# A minibinder for the CapF C-terminal domain

The site posed a problem of mixed chemistry: nonpolar side chains lay beside a strand edge with backbone groups open to hydrogen bonding, and charged residues bordered both. The target was the capsular polysaccharide assembling protein CapF C-terminal domain-containing protein from Candidatus Roizmanbacteria, possibly just one domain of it. The 63-residue binder met it with two helices, an aspartate-rich loop and a pair of strands. All structures and binding effects described here were predicted, and however plausible, none was measured.

Target sequence: MKSVKLRQFTDHRGSLAENTLEKIMLESRHFFVSKSKPGTVRGNHYHKHKSEWFLVIKGECKLCLEDVVTKTGEERAITEKDNVLVHIGPNVAHVFVNTGSSELILLAFVNEVLDHQNPDTYEYKINL

Starting binder: QTSLKVLIQLLRQMLKLPSISPKKRPMAIALLAIVDDDDDDDDDDDDDYTISVDVENGKISVY

Computed backbone of the complex, before any changes:
Amino acid sequence: MKSVKLRQFTDHRGSLAENTLEKIMLESRHFFVSKSKPGTVRGNHYHKHKSEWFLVIKGECKLCLEDVVTKTGEERAITEKDNVLVHIGPNVAHVFVNTGSSELILLAFVNEVLDHQNPDTYEYKINL
Amino acid sequence: QTSLKVLIQLLRQMLKLPSISPKKRPMAIALLAIVDDDDDDDDDDDDDYTISVDVENGKISVY
């Protein structure tokens, strides 16, 4: 699973920065924030061209991935305290399940503009 | 420290820099407004939602 731990460094001048997150935000073409109640399943799709970078900003989830070409699957539990930015690239189907008892808030940055007439989104059910 | 605190701190730092990108300043403002939520929303809001923001033209969509 492609992920980057958000490194917090107090540089020598007292500022705190995360270079990877800042870069992804500055290069993004759109972003979205989603809220899900406990037990909600989001996703069951993949993209052919765009990449998405996900951050769990509140709550906890299970992320399930499946490469639609190789059929290789993986899963990971992620919480707001893990401070991981997850990259989901082309041909990787994904599902987020709210496994917590409170709301799950996800933030995603996307490297392509949102085009409702051509969303680059293909349904693909991952068996849980 | 949580991912939300890291995000808010980064957004506030980006808004202090006058030269980073004029197009990205509205993004940082919008994102901070969405995620810097007051916890006093006691209403049983049982709706799931998605808020989507186009960075280039500022278009906001709610699903």

Each candidate was built on the best design so far and compared with it.

## The first helix and the N-terminus

L7T was a heavy loser for predicted binding. In the starting design, Leu7 of the binder's first helix packed against target Met25 and Leu107. With threonine there, the binder could not be placed reliably on the target. The shorter side chain probably fell short of this nonpolar surface and brought a hydroxyl group to it.

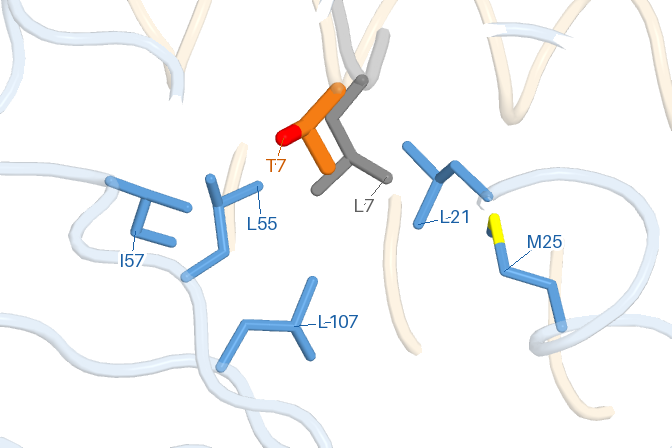
L7T, with the old side chain in gray, the new one in orange and target Leu21, Met25, Leu55, Ile57 and Leu107 in blue. Here and below, any dashes link polar atoms that lie close in one sampled model; only those that persist from model to model count as bonds in the text.

Owing to L7K, the modelled complex weakened sharply, and again no trustworthy binding arrangement emerged. Lysine had the length that threonine lacked, but ended in a charge that would be costly to bury against target Met25 and Leu107. Both results suggested a need for a nonpolar side chain, and Leu7 stayed.

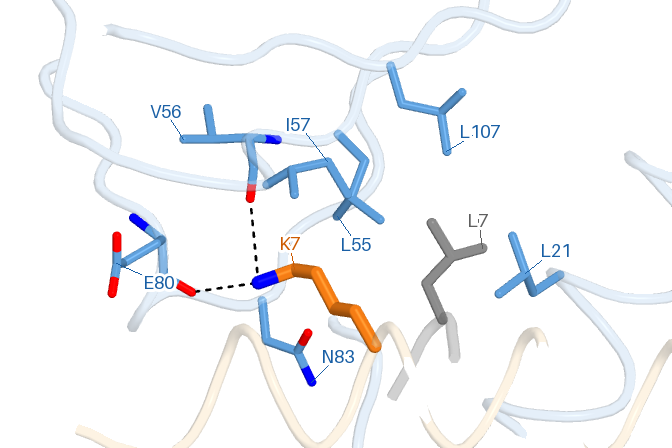
L7K among target Leu21, Leu55, Ile57 and Leu107.

With Q1M+Q9E, the binder was predicted to hold the target less firmly. Its N-terminal residue kept a backbone hydrogen bond to target Asn83 as methionine. Binder Gln9, in the first helix, had only grazed target Leu16, and glutamate made no lasting contact. These small differences did not explain the decline, and both mutations were dropped.

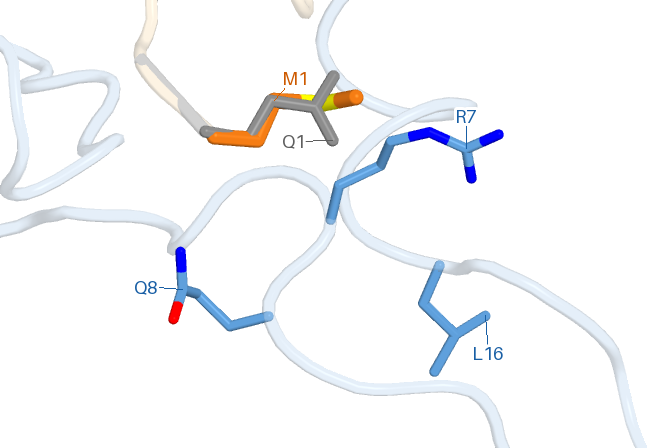
Q1M, shown with target Arg7, Gln8 and Leu16.

## The two helices and their flanking segments

Under I20L+D38Y, predicted affinity improved over the best design so far. Binder Asp38, in the second helix, had made no stable contact. Tyrosine packed against target Val33, Ile57 and Ile105, and its backbone hydrogen-bonded to target Lys58. In the loop between the helices, binder Ile20 had rested on target Leu26, which leucine only brushed. An aromatic ring covering nonpolar surface was the likelier source of the gain, although neither mutation was tried alone. Both were carried forward.

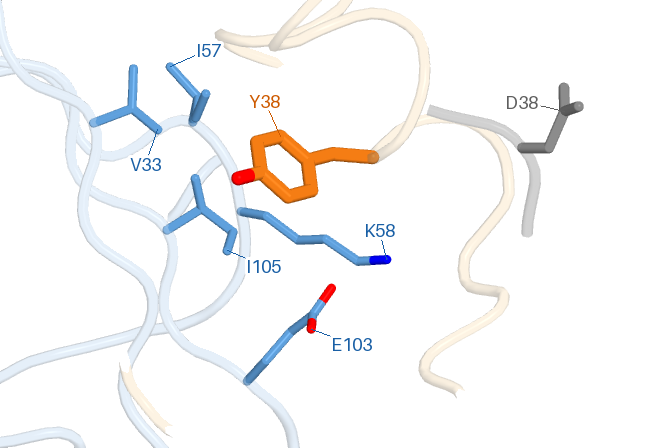
D38Y near target Val33, Ile57, Lys58 and Ile105, with the old binder laid onto the new pose.

The L7R+L31F+Y49K variant was predicted to associate far less readily, and had no dependable position on the target. Beforehand, binder Leu7 had packed on target Leu107, and binder Leu31, in the second helix, on target Phe31, Leu107 and Phe109. Binder Tyr49, in the first strand, had paired with the backbone of target Lys35 and lain against that residue. Given the lysine result, a charge at position 7 might have been enough to cause the loss, so little could be concluded about the other mutations. None was kept.

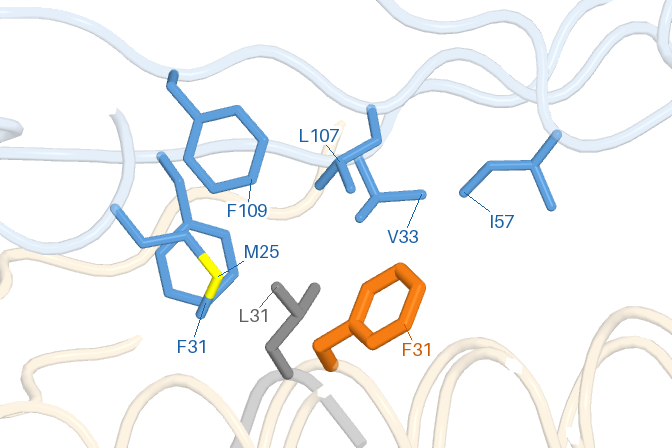
L31F beside target Phe31, Leu107 and Phe109.

Computed affinity following D41F+V55L turned out lower, and the pair was discarded. Binder Asp41, in the acidic loop, had formed a salt bridge with target Lys58 while sitting near the like charge of target Glu103. Phenylalanine merely skimmed that lysine. Just past the binder's first strand, Leu55 kept valine's backbone pairing with target Arg29 and its packing on Arg29 and His30. The missing salt bridge may have mattered, but more distant contacts with target Glu22, Leu26 and His116 were also lost.

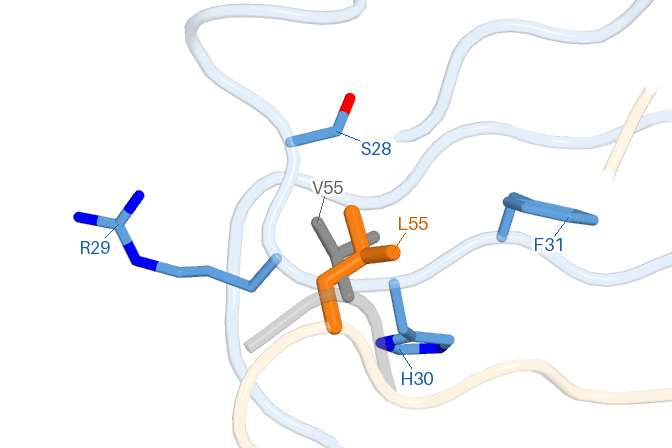
V55L next to target Arg29, His30 and Phe31.

L10G counted as a loser for predicted binding and was set aside. Leu10, in the binder's first helix, had packed against target Glu18, Leu21, Glu22 and Met25, whereas glycine made no persistent contact. Binder Leu7 and Met14 picked up target Leu21, but hydrogen bonds to the backbone of target Leu26 and Arg29 disappeared. Removing the side chain probably left a gap, and glycine also tends to destabilize helices.

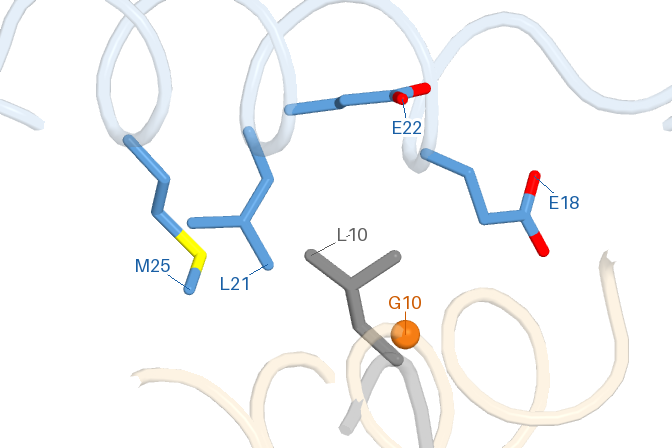
L10G facing target Glu18, Leu21, Glu22 and Met25.

Owing to L7N+D54N, the predicted complex weakened greatly, leaving no credible docked structure. Binder Asp54, in the first strand, had been in only faint contact with target Arg29 and His30. Suspicion therefore fell on position 7, where a polar amide replaced the leucine that had packed on target Leu107, although this candidate did not separate the mutations. Neither was retained.

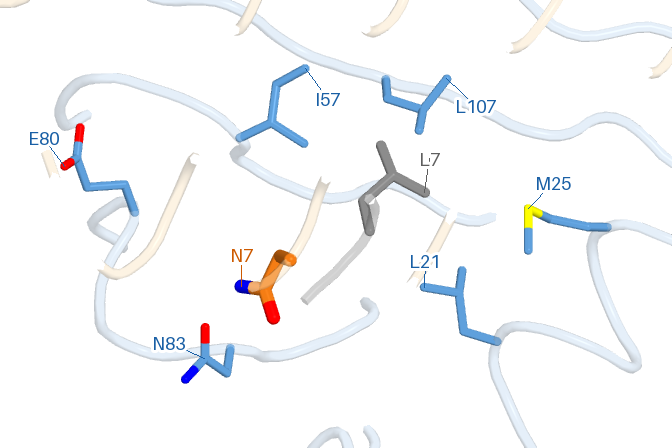
L7N near target Leu21, Met25, Ile57 and Leu107, with the variant laid onto the earlier design's pose.

With K24V, the binder was predicted to hold the target more firmly. Lys24, early in the binder's second helix, had hydrogen-bonded to the backbone of target Leu26 and Ser28 and leaned on Leu26. Valine gave up those bonds and packed against target Glu22, Met25 and Leu26. Its neighbours adjusted: binder Met14 moved from target Met25 and Leu26 to Leu21, and binder Lys23 settled on Leu26. A compact nonpolar group apparently suited this target helix better than a flexible, charged one. This candidate became the best design so far.

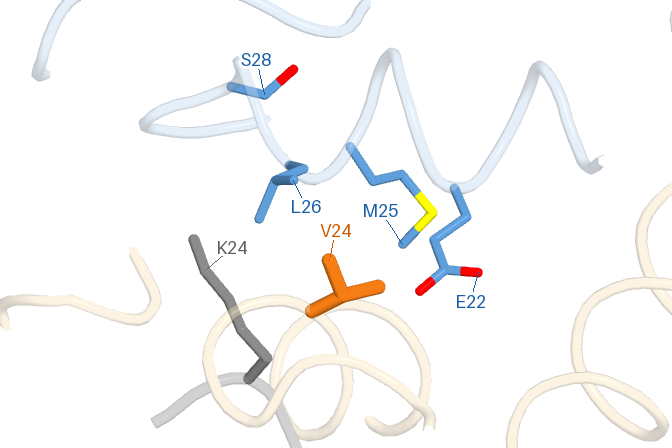
K24V against target Glu22, Met25, Leu26 and Ser28.

## The strand edge and the adjoining helix faces

Under D48N, predicted affinity stayed about level with the best design so far. Binder Asp48, just before the first strand, had hydrogen-bonded to target Thr40 and the backbone of Lys37. Asparagine kept those bonds and the packing on target Ser36, while trading packing on Lys35 for Lys37. Hydrogen bonding thus seemed to matter more here than charge. The mutation was not adopted.

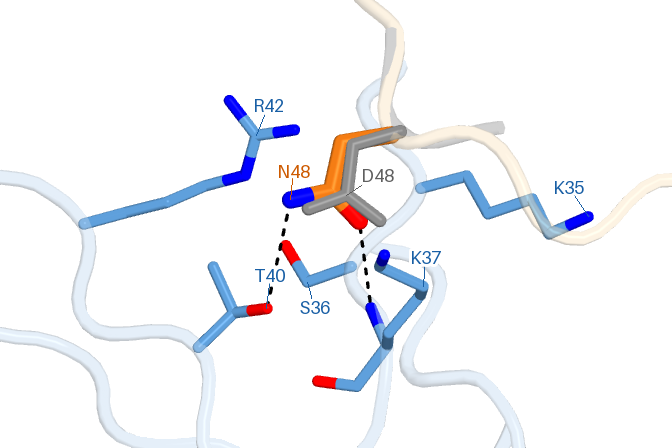
D48N with target Lys35, Ser36, Lys37, Thr40 and Arg42.

The A30L+V53L variant was predicted to associate much less readily and was rejected. Binder Ala30, in the second helix, and Val53, in the first strand, had both packed on target Phe31. Leu53 preserved that packing and the backbone pairing, but Leu30 made no steady contact, and binder Leu7 lost its hold on target Leu107. The larger side chains may have crowded the space around the target's ring and displaced the helices, though the blame could not be divided between them.

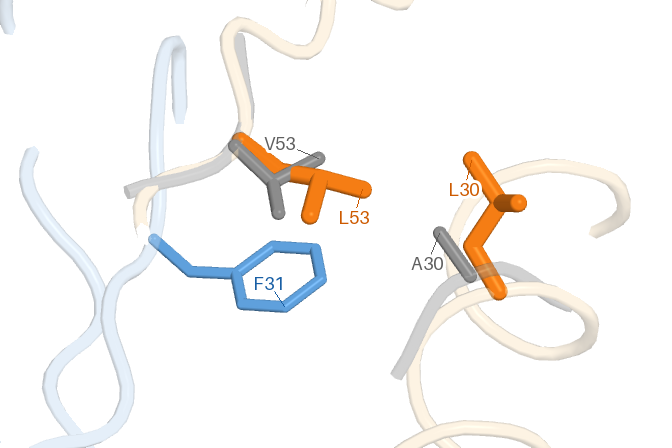
A30L+V53L around target Phe31.

Predicted affinity following V6K+L11H+L31N turned out far lower, with no convincing placement of the binder. In its first helix, Val6 had packed on target Leu6, and Leu11 on target Met25. In its second, Leu31 had contacted target Phe31, Leu107 and Phe109. Every mutation put a polar or charged group against nonpolar partners, a plausible cause of the loss that singled out none of them. All were dropped.

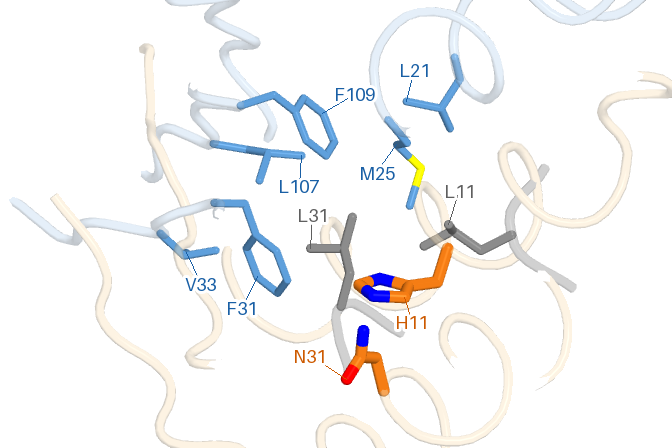
L11H+L31N near target Met25, Phe31, Leu107 and Phe109, with the variant laid onto the earlier design's pose.

V35T+D54L could be called a loser for predicted binding and was not kept. Val35, in the binder's second helix, had lightly touched target Ile57, and threonine let that contact go. Binder Leu54 packed on target His30 as aspartate had. Elsewhere, binder Leu7 slipped from target Leu107 to Leu55, binder Ile34 left target Val33, and binder Glu56 lost its salt bridge to target Arg29. The cost may have come from this wider shift, whose cause was unclear.

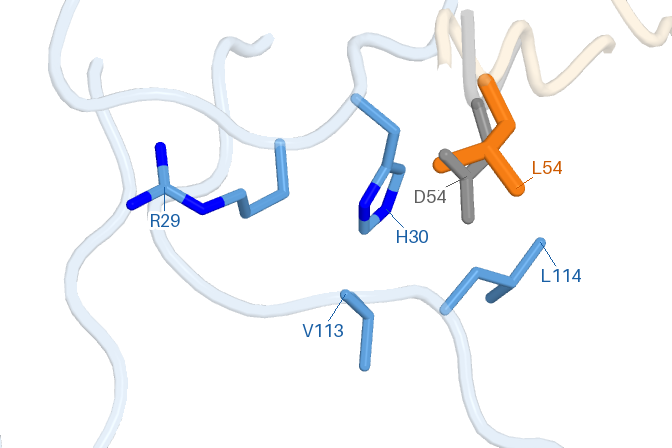
D54L beside target Arg29, His30, Val113 and Leu114.

## The helix ends and loops

Owing to S3A+V6L+D47G, the modelled complex strengthened. Ser3, at the start of the binder's first helix, had used its hydroxyl to bond with target Val56, Glu80 and Asn83. Alanine lost those bonds but kept backbone bonds to Glu80 and Asn83 and packing on Leu55 and Asn83. Binder Leu6 packed on target Leu6 as valine had, and binder Gly47, in the acidic loop, only grazed target Lys35 and Lys37. Binder Ser52 and Asp54 gained contacts with target Leu114, while binder Tyr38 lost Ile57. Better helix formation or a more flexible loop might have helped, but the contacts gave no clear explanation. All three mutations were carried forward.

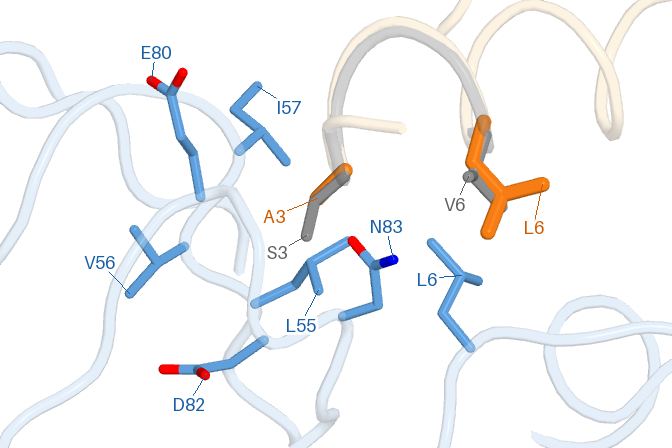
S3A+V6L with target Leu6, Leu55, Val56, Glu80 and Asn83.

With T2N+D42E+D48N, the binder was expected to hold the target about as firmly as before. Near its N-terminus, Asn2 packed on target Glu80 as threonine had. In the acidic loop, Glu42 just reached target Lys58 and Glu103, where aspartate had made no stable contact, and Asn48 again reproduced the hydrogen bonds to target Lys37 and Thr40. These conservative mutations changed little and were not adopted.

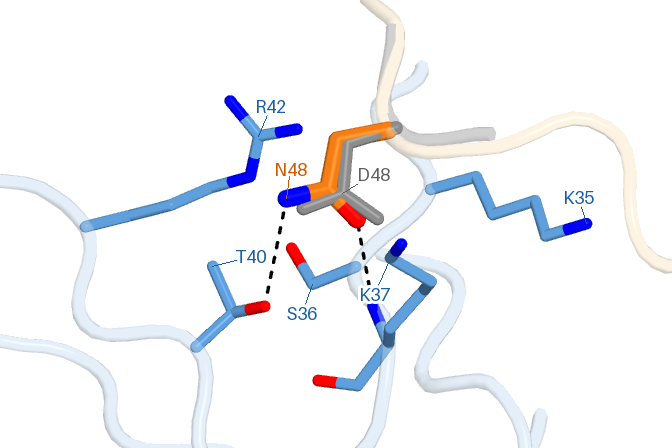
D48N in the T2N+D42E+D48N candidate, near target Ser36, Lys37 and Thr40.

Under S21K+D36E, predicted affinity was roughly retained. Binder Ser21, between the helices, had scarcely met target Glu22 and Leu26. Lysine packed on Leu26 and made a backbone hydrogen bond to Glu22. Position 36, in the binder's second helix, stayed clear of the target with either acid. The binder's first helix gained contacts with target Ala17 and Glu18 but lost some with target Leu6 and Gln8, so the changes may have cancelled out. The best design so far stood.

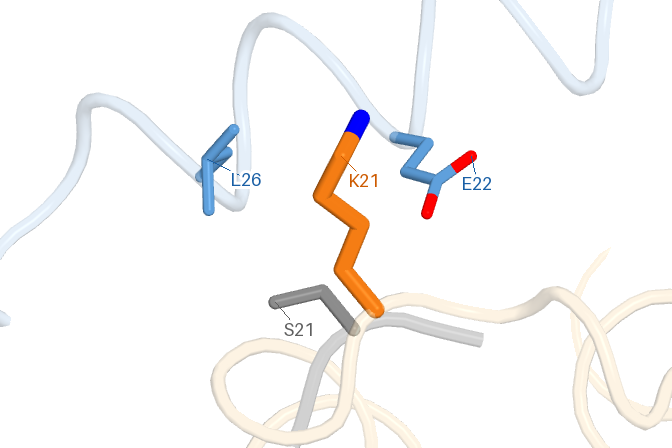
S21K beside target Glu22 and Leu26.

## The resulting design

The best design overall carried S3A+V6L+I20L+K24V+D38Y+D47G. It was predicted to bind far better than the starting design, with a confidently modelled interface.

Final binder: QTALKLLIQLLRQMLKLPSLSPKVRPMAIALLAIVDDYDDDDDDDDGDYTISVDVENGKISVY

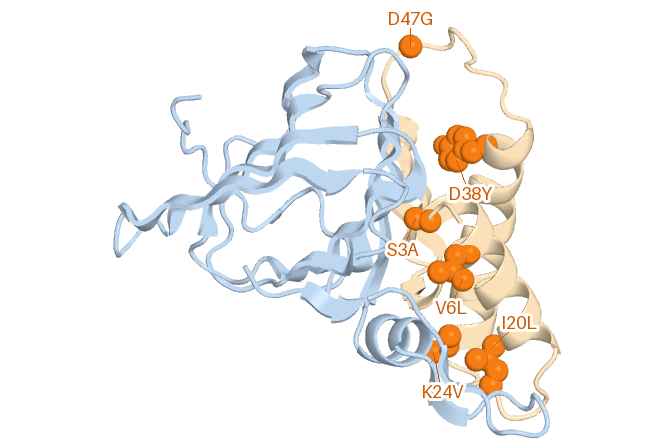
The whole final complex, with the target in pale blue, the binder in pale orange and the side chains that differ from the start as orange spheres.

## What the target wanted from a binder

The predictions favored a continuous nonpolar face on the binder's helices. The clearest evidence was for leucine at position 7, near target Leu21 and Leu107, leucine at 10, on target Leu21, and valine at 24, against target Met25 and Leu26. Binder Leu11 on target Met25, Leu31 on target Phe31, Leu107 and Phe109, and Tyr38 on target Val33 and Ile105 extended this face, though each was changed only alongside other mutations.

Along the edge, the favored designs paired the backbone of binder Tyr49, Ile51 and Val53 with target Lys35, Val33 and Phe31. Binder position 48 accepted either aspartate or asparagine for hydrogen bonding to target Lys37 and Thr40.

Above all, the predictions argued against polar or charged side chains at binder position 7, and they also disfavored glycine at 10. Less certainly, they advised against enlarging binder positions 30 and 53 together around target Phe31, or giving up the salt bridges to target Arg29 and Lys58.